# Side-chain substitutions in a minibinder against an HrcA C-terminal domain-containing protein

The target was the heat-inducible transcription repressor HrcA C-terminal domain-containing protein from Candidatus Uhrbacteria.

Target sequence: MESLDERKSFILRILIEEYILLAEPVGSKFLVSKYELTISPATIRHEMGQLEAHGYLFAPHPSSGRIPTEKGYEYYLEHFLSTKSQPKCKSDWVERLQQVKGEEQKIKELAKVLADLSGEMVIVAFDPHWSYYTGVSQLFRKPDFADLSILHSLSDLLDQCDGVITRIFDSIPNEPQIFLGKKNPFGKDMATIITRYTYGNIHEGILGLLGPIRMNYATNMALVEHAQSLIHELY

Starting binder: DDDDDSSSSRSDREENREAIRQRLQALKEFVEKNKDELTPEIAKEIVLEFAEVAEEYSDDPEFTKEQVKELIEFILKYLKQ

Predicted starting complex, target first:
């Protein structure tokens, strides 16, 4: 496990949190202003340069702010990830599930709730060859997918989804996993939070949430864990 | 016998699929009629709105995938790369 000094760690944390919110490269002046830092923008810029040199950040253009790399997100998830609790979340789950009969239909409804609450795409696989997905349009409405290439990306995802599920179905553990970039079997421009679910001791499947690499990992992880727990309680 | 309920359910699913097909055709006609005003932003909104409707009404990911891909391929004929 790699560890950064306190200043670099703090700057990486706040940079990633702002990028998750804004979806735009983050500059040193912005960080100083928003966080009312006593550290000069020049010092912050130097620290960001060091973070870039060590592979945690990159500049999309020579004079731009910085964007987290896959390595940057991995450090963030390991050191700063925290779960948030939301009362509205819990209320929506209970009411929608009570209106639906049958375990498969309840799992589909959970996927719809998860997609609604996360704003991401959700996949539920009932077996290696039978899956349900929802929230495709809202995923591709995000600013991360702003140009015309989005139509090709959407077509490719739709073509590849079933094959990916078939390939990975038996390898996903019970603990939720996060796959970023090159490690993401659904596409290198995305992130996936994915877990195995069980109910009735013998029924197993896959629950996956697909979003941009800049997704809100803390909230989305908590939502996936809660959905997994609710599926476990269907018996 | 209880097959009437099963028959009605199958009929409802076919009606939903037909409604989605009709909407796809209407969108194709709209795009053709307004092709000189078609922008990437408008094309994106047309495809994503249709994907949302098809997903909601069909509850059939494979059918939704086929319809959305057909719309994408149709629209891309009118947009330059």
């Amino acid at each position: 496990m790699e560890s950064l000094d306190e200043r670099k760690s703090f700057i990486l944390r706040i940079l990633i949190e702002e990028y998750i919110l804004l979806a735009e490269p983050v500059g040193s002046k912005f960080l100083v202003s928003k966080y009312e830092l006593t550290i000069s923008p020049a010092t912050i810029r130097h620290e960001m340069g060091q973070l870039e040199a060590h592979g945690y950040l990159f500049a999309p253009h020579p004079s731009s702010g910085r964007i987290p790399t896959e390595k940057g997100y991995e450090y963030y998830l390991e050191h700063f990830l925290s779960t948030k609790s939301q009362p509205k979340c819990k209320s929506d789950w209970v009411e929608r599930l009570q209106q639906v009969k049958g375990e498969e239909q309840k799992i589909k409804e959970l996927a719809k709730v998860l997609a609604d609450l996360s704003g991401e795409m959700v996949i539920v696989a009932f077996d290696p060859h039978w899956s349900y997905y929802t929230g495709v349009s809202q995923l591709f409405r995000k600013p991360d997918f702003a140009d015309l290439s989005i139509l090709h990306s959407l077509s490719d995802l739709l073509d590849q989804c079933d094959g990916v599920i078939t390939r990975i179905f038996d390898s996903i553990p019970n603990e939720p996993q996060i796959f970023l970039g090159k490690k993401n079997p659904f596409g290198k421009d995305m992130a996936t939070i994915i877990t195995r679910y069980t109910y009735g001791n013998i029924h197993e499947g896959i629950l996956g949430l697909l979003g941009p690499i800049r997704m809100n990992y803390a909230t989305n992880m908590a939502l996936v864990e809660h959905a997994q727990s609710l599926i476990h309680e269907l018996y | 016998d209880d097959d009437d309920d099963s028959s009605s359910s199958r009929s409802d699913r076919e009606e939903n699929r037909e409604a989605i097909r009709q909407r796809l055709q209407a969108l194709k006609e709209f795009v053709e009629k307004n092709k000189d005003e078609l922008t990437p932003e408008i094309a994106k909104e047309i495809v994503l709105e249709f994907a949302e409707v098809a997903e909601e009404y069909s509850d059939d990911p494979e059918f939704t995938k086929e319809q959305v891909k057909e719309l994408i391929e149709f629209i891309l004929k009118y947009l330059k790369q």

All structures and effects on binding were computed, and none was measured.

1. The first candidate combined L48→Y and K65→R. Binder L48, in helix 2, lay against target S137, F140 and R141, while K65, in helix 3, touched target L158 and formed a salt bridge with D162. The pair was predicted to be deleterious, and the starting design remained the reference. No reliable binding mode emerged to explain why.

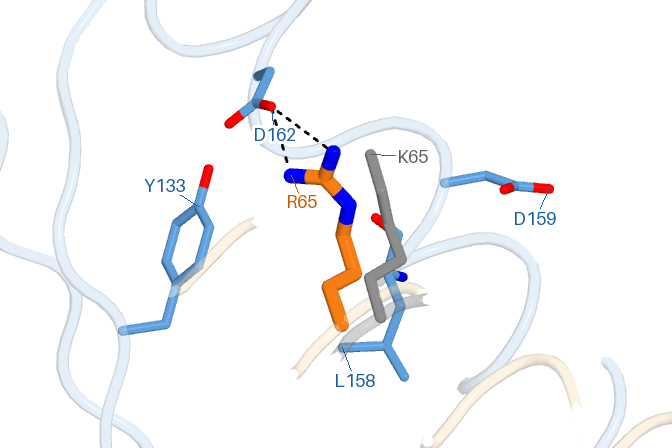
K65→R near target L158 and D162, with the old side chain gray, the new one orange and target residues blue. These views use one predicted model apiece and draw its polar contacts as dashes; the text goes by what most predictions agree on, which may be fewer bonds.

2. K44→L, E55→I and K65→N came next. In helix 2, K44 hydrogen-bonded to the target's F145 backbone and E55 to T134 and the G135 backbone; K65 paired with D162. Predicted affinity was lower. The binder's placement was uncertain, but none of the new side chains was charged, and two could not hydrogen-bond.

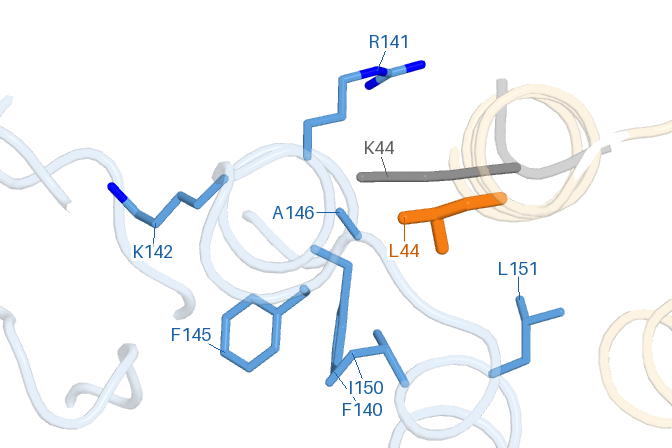
K44→L beside target F140, F145 and I150.

3. This candidate carried K44→Q, K65→R and E73→Q. K44 touched target F145 and I150, K65 met L158 and D162, and E73, in helix 3, had no consistent partner. The calculation favored the set, which became the reference. Q44 hydrogen-bonded to the target backbone at F140 and K142. R65 kept the salt bridge, reached C161 and bonded to the L158 backbone, while Q73 bonded to S155. These hydrogen bonds may have outweighed a lost salt bridge between binder E45 and target R141.

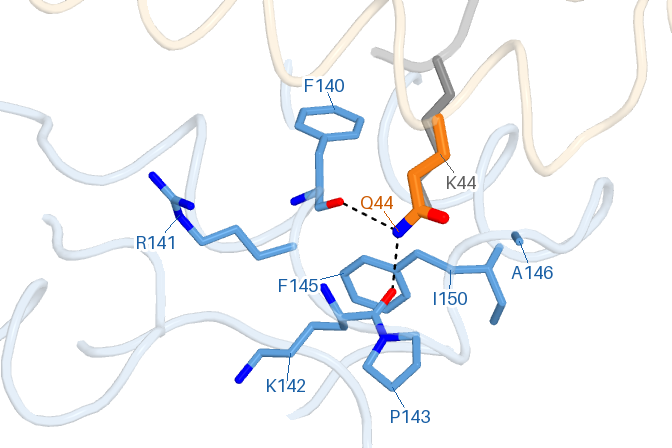
K44→Q among target F140, K142, F145 and A146.

4. A51→L, E55→V and K69→L were introduced together. A51, in helix 2, rested on target S137, E55 hydrogen-bonded along G135 to S137, and K69, in helix 3, paired with D159. Computed binding went down sharply, with no dependable pose. Valine could not make the glutamate's hydrogen bonds, and leucine may have crowded S137.

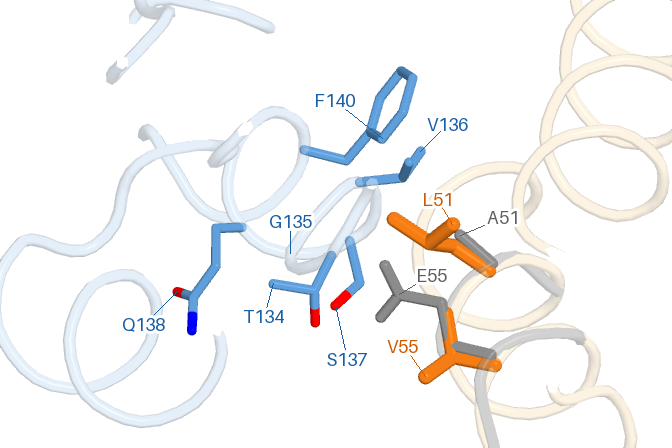
E55→V and A51→L near target G135, V136 and S137, with the variant overlaid on the earlier pose.

5. P40→A and P61→K replaced a helix 2 proline touching target A146 and D147 and a helix 3 proline touching Y133. They were predicted to destabilize the complex. The binder sat differently, with A40 lacking a steady partner and K61 forming a salt bridge to target D162, which apparently did not compensate.

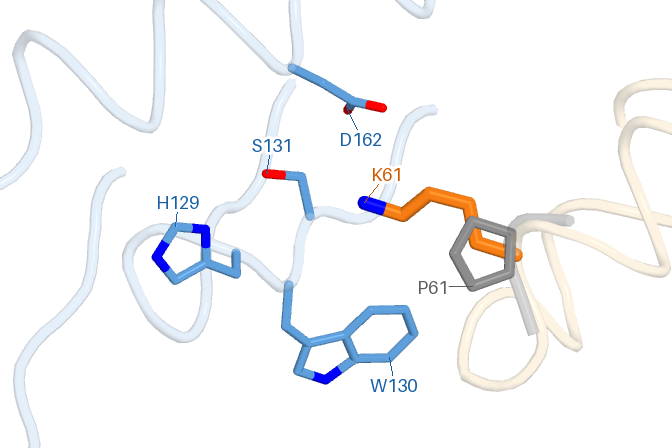
P61→K near target S131 and D162, with the old binder overlaid on the new pose.

6. L48→N and Q73→M altered the leucine lying on target S137, F140 and R141 and the glutamine bonded to S155. The calculation strongly disfavored them and could not place the binder with confidence. A small polar amide was probably a poor cover for the F140 ring, although methionine's effect could not be separated.

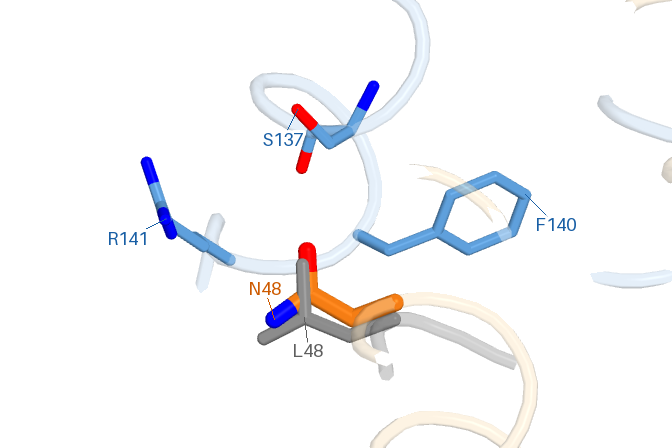
L48→N facing target S137, F140 and R141.

7. E52→I and K69→L removed salt bridges from helix 2 to target R141 and from helix 3 to D159. Predicted affinity was higher, and both were carried forward. I52 only grazed S137 and R141, whereas L69 lay against S155, L158 and D159; binder Q73 lost its bond to S155. Nonpolar packing may have been worth more than exposed ion pairs, which compete with water.

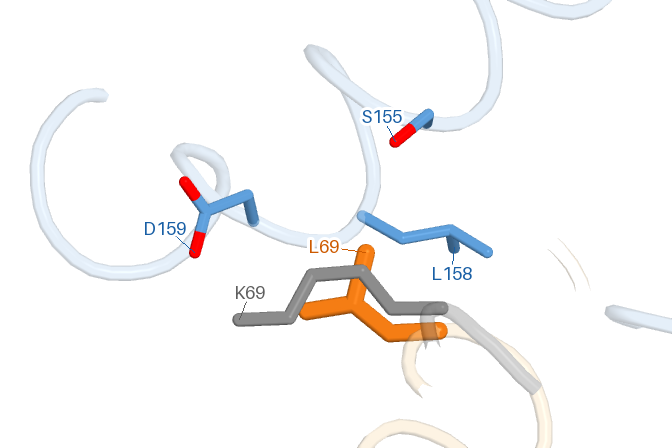
K69→L against target S155, L158 and D159.

8. P40→A, Q44→D and L76→G were combined. P40 touched target D147 and L148, Q44 bonded to the F140 and K142 backbone, and L76, in helix 3, covered L151 and H152. The set was predicted to be highly deleterious. No trustworthy pose resulted, but aspartate could not donate hydrogen bonds as glutamine did, and glycine would both remove packing and weaken the helix.

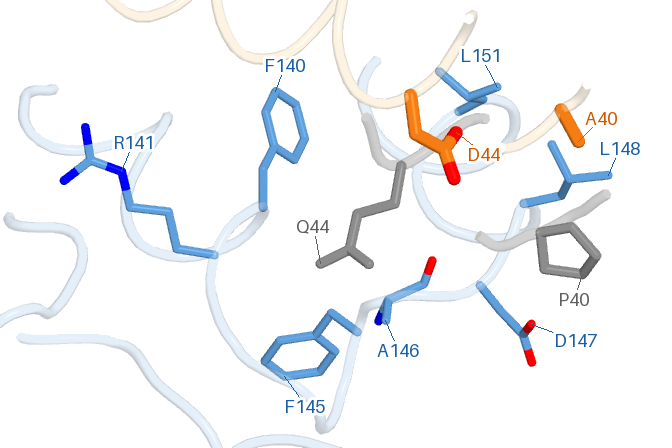
Q44→D and P40→A near target F140, A146, D147 and L148.

9. A51→K and L79→F enlarged the alanine on target S137 and a loop leucine on L148. Computed binding fell steeply, leaving the binder's position unresolved. As with leucine earlier, position 51 may have lacked room, though neither enlargement was tested alone.

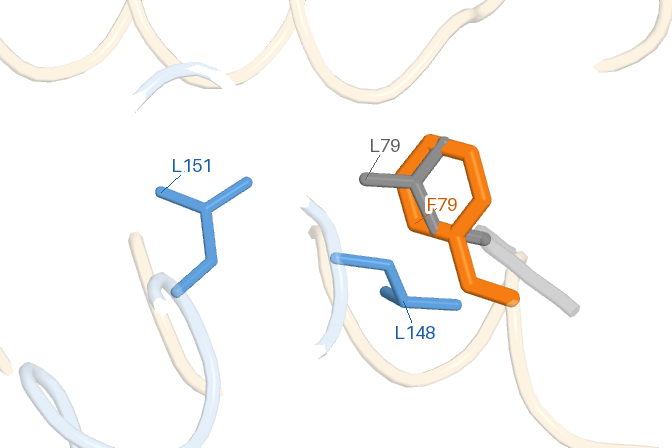
L79→F near target L148 and L151, with the variant overlaid on the earlier pose.

10. E41→K and P61→S changed a helix 2 glutamate on target A146 and the proline on Y132 and Y133. They were predicted to be beneficial and entered the reference. K41 still touched A146. S61 kept both tyrosine contacts and hydrogen-bonded to the Y133 backbone, which proline could not do. This plausibly helped, even as binder E55 lost some contact with S137.

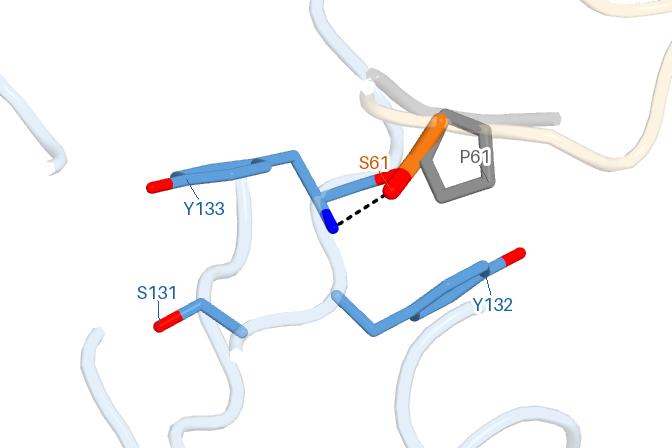
P61→S beside target S131, Y132 and Y133.

11. E55→Q and S61→F altered residues that hydrogen-bonded to target G135 through S137 and to Y133, respectively. Predicted affinity was much lower. Q55 made only glancing contact, and F61 touched Y133 and C161 without a hydrogen bond. Position 55 may have needed a carboxylate to accept bonds from the target backbone.

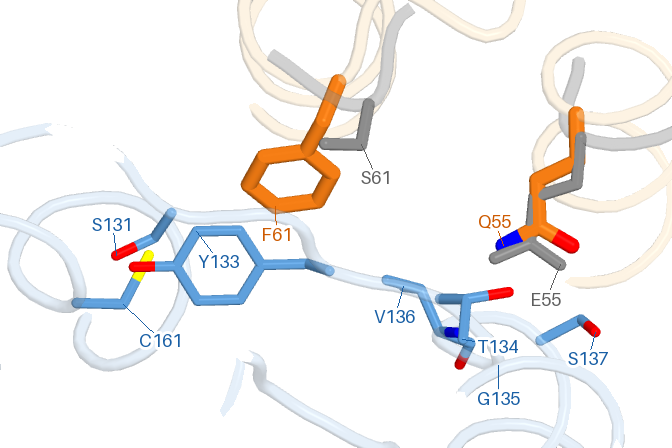
E55→Q and S61→F near target Y133, G135, V136, S137 and C161.

12. The next candidate carried K41→N, R65→A and L76→M. K41 touched target A146, R65 engaged Y133, L158, C161 and D162, and L76 covered L151 and H152. The calculation predicted marked destabilization of the complex. M76 kept its partners, but N41 scarcely reached A146 and A65 only brushed Y133. Losing arginine's packing and salt bridge was the likeliest cause.

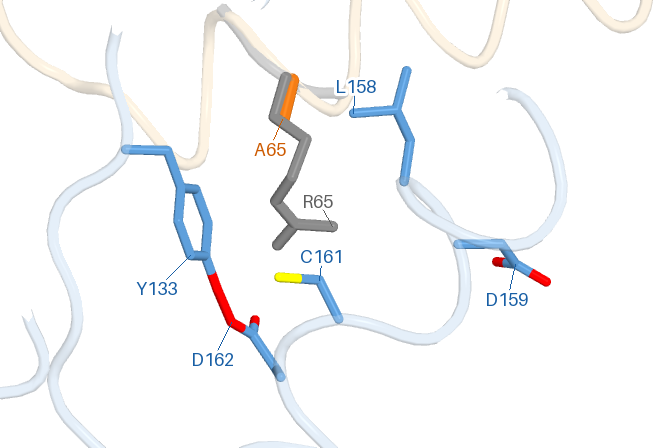
R65→A facing target Y133, L158, C161 and D162.

13. R65→K and I72→Q changed the arginine paired with target D162 and a helix 3 isoleucine set against F140, L151 and S155. The pair was heavily disfavored by the calculation, and no convincing complex formed. Lysine kept the charge with less hydrogen-bonding capacity, while glutamine presumably put a polar group on a hydrophobic patch.

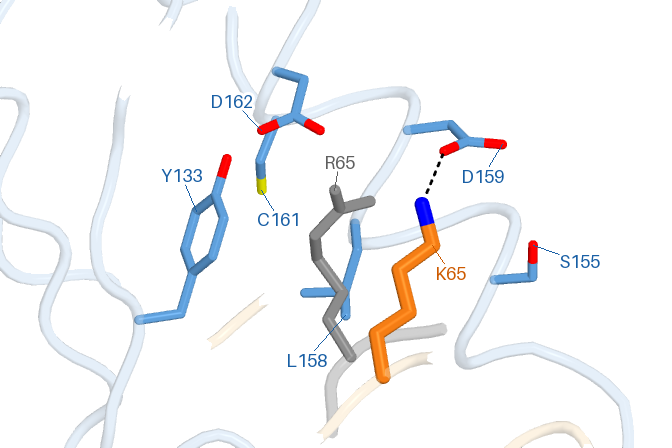
R65→K near target Y133, L158 and D162.

14. K41→Y, S61→V and L69→I affected contacts with target A146, with Y132 and Y133, and with S155, L158 and D159, respectively. Computed binding dropped greatly. Without a credible pose the cause was unclear, though valine lacked serine's hydroxyl, and β-branched residues generally suit helices less well.

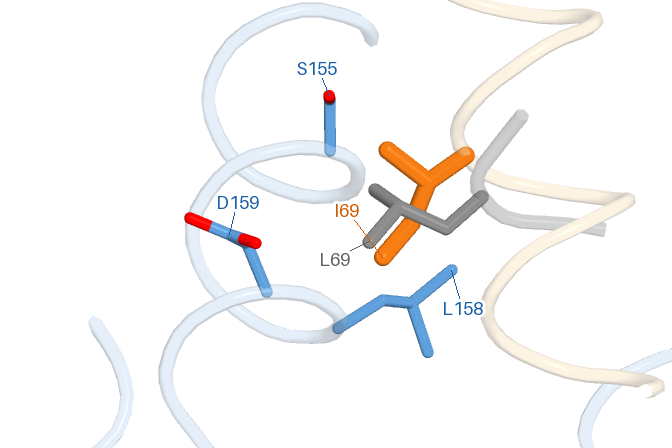
L69→I beside target S155, L158 and D159.

15. V47→A and L76→D replaced a helix 2 valine on target F140 and the leucine on L151 and H152. They were predicted to be strongly deleterious. A47 still touched F140, and D76 hydrogen-bonded to H152 but no longer covered L151. The new bond probably could not repay the lost hydrophobic contact.

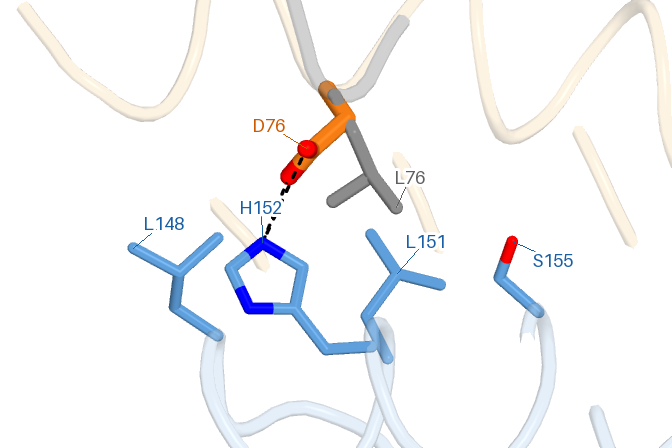
L76→D near target L151 and H152.

16. L48→I and I52→K changed the leucine on target S137, F140 and R141 and the isoleucine grazing S137 and R141. Predicted affinity was far lower. I48 lost S137, and K52 brought a positive charge close to R141, suggesting repulsion on top of poorer packing.

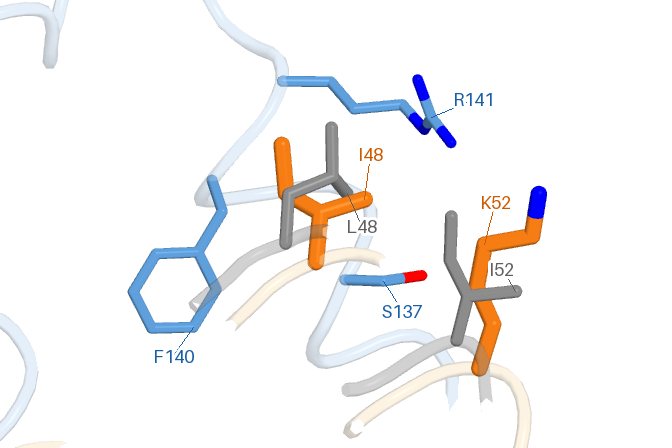
L48→I and I52→K facing target S137, F140 and R141.

17. L48→Y and I72→L altered the residues lying on target S137, F140 and R141 and on F140, L151 and S155. They were predicted to stabilize the complex and were retained. Y48 kept the same partners, L72 also reached target L154, and binder I52 settled against S137. Fuller coverage around F140 was a plausible reason. L48→Y and K65→R, disfavored together in the first candidate, now coexisted, so their effects seemed to depend on the surrounding sequence.

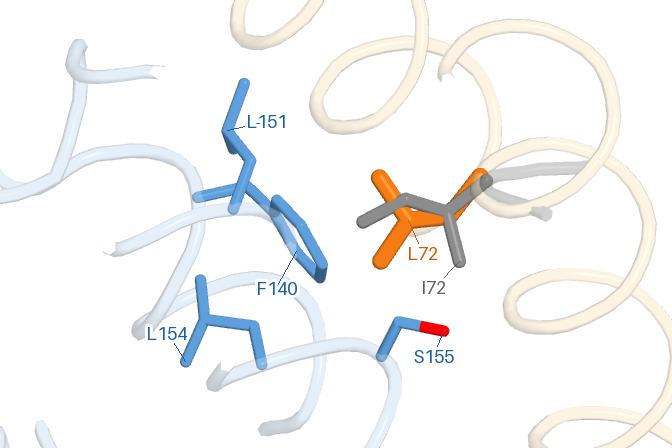
I72→L among target F140, L151, L154 and S155.

This candidate was the best overall, with a confidently modelled interface and much higher predicted affinity than the starting design. It carried E41→K, K44→Q, L48→Y, E52→I, P61→S, K65→R, K69→L, I72→L and E73→Q.

Final binder: DDDDDSSSSRSDREENREAIRQRLQALKEFVEKNKDELTPKIAQEIVYEFAIVAEEYSDDSEFTREQVLELLQFILKYLKQ

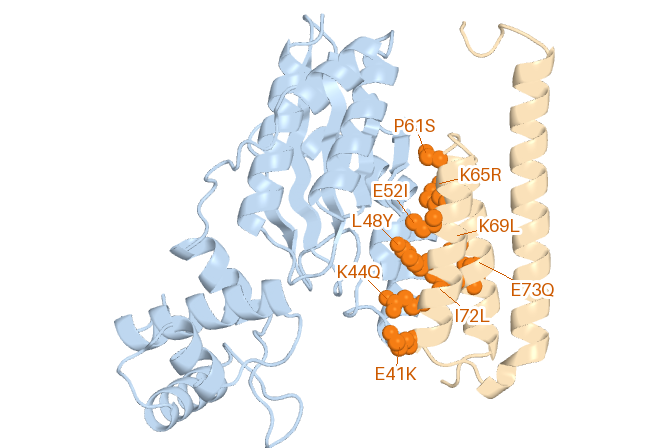
The final complex, with the target pale blue, the binder pale orange and side chains that differ from the start as orange spheres.

Because substitutions always came in groups, individual preferences remained inferences. The predictions favored a largely nonpolar center: binder V47, Y48, V68 and L72 around target F140, L69 on L158, L76 on L151, and P40 and L79 on L148. Around it they favored polar side chains that reached the target backbone, namely Q44 at F140 and K142, E55 at G135 and V136, S61 at Y133, and R65 at L158. Salt bridges from binder R65 to target D162 and from binder D59 to target K112 completed the interface.

The predictions disfavored candidates with small polar residues at binder positions 48 or 76, glutamine at 72, bulk at 51, or a positive charge at 52 beside target R141. They also went against those that gave up the carboxylate at 55, the hydroxyl at 61 or the arginine at 65.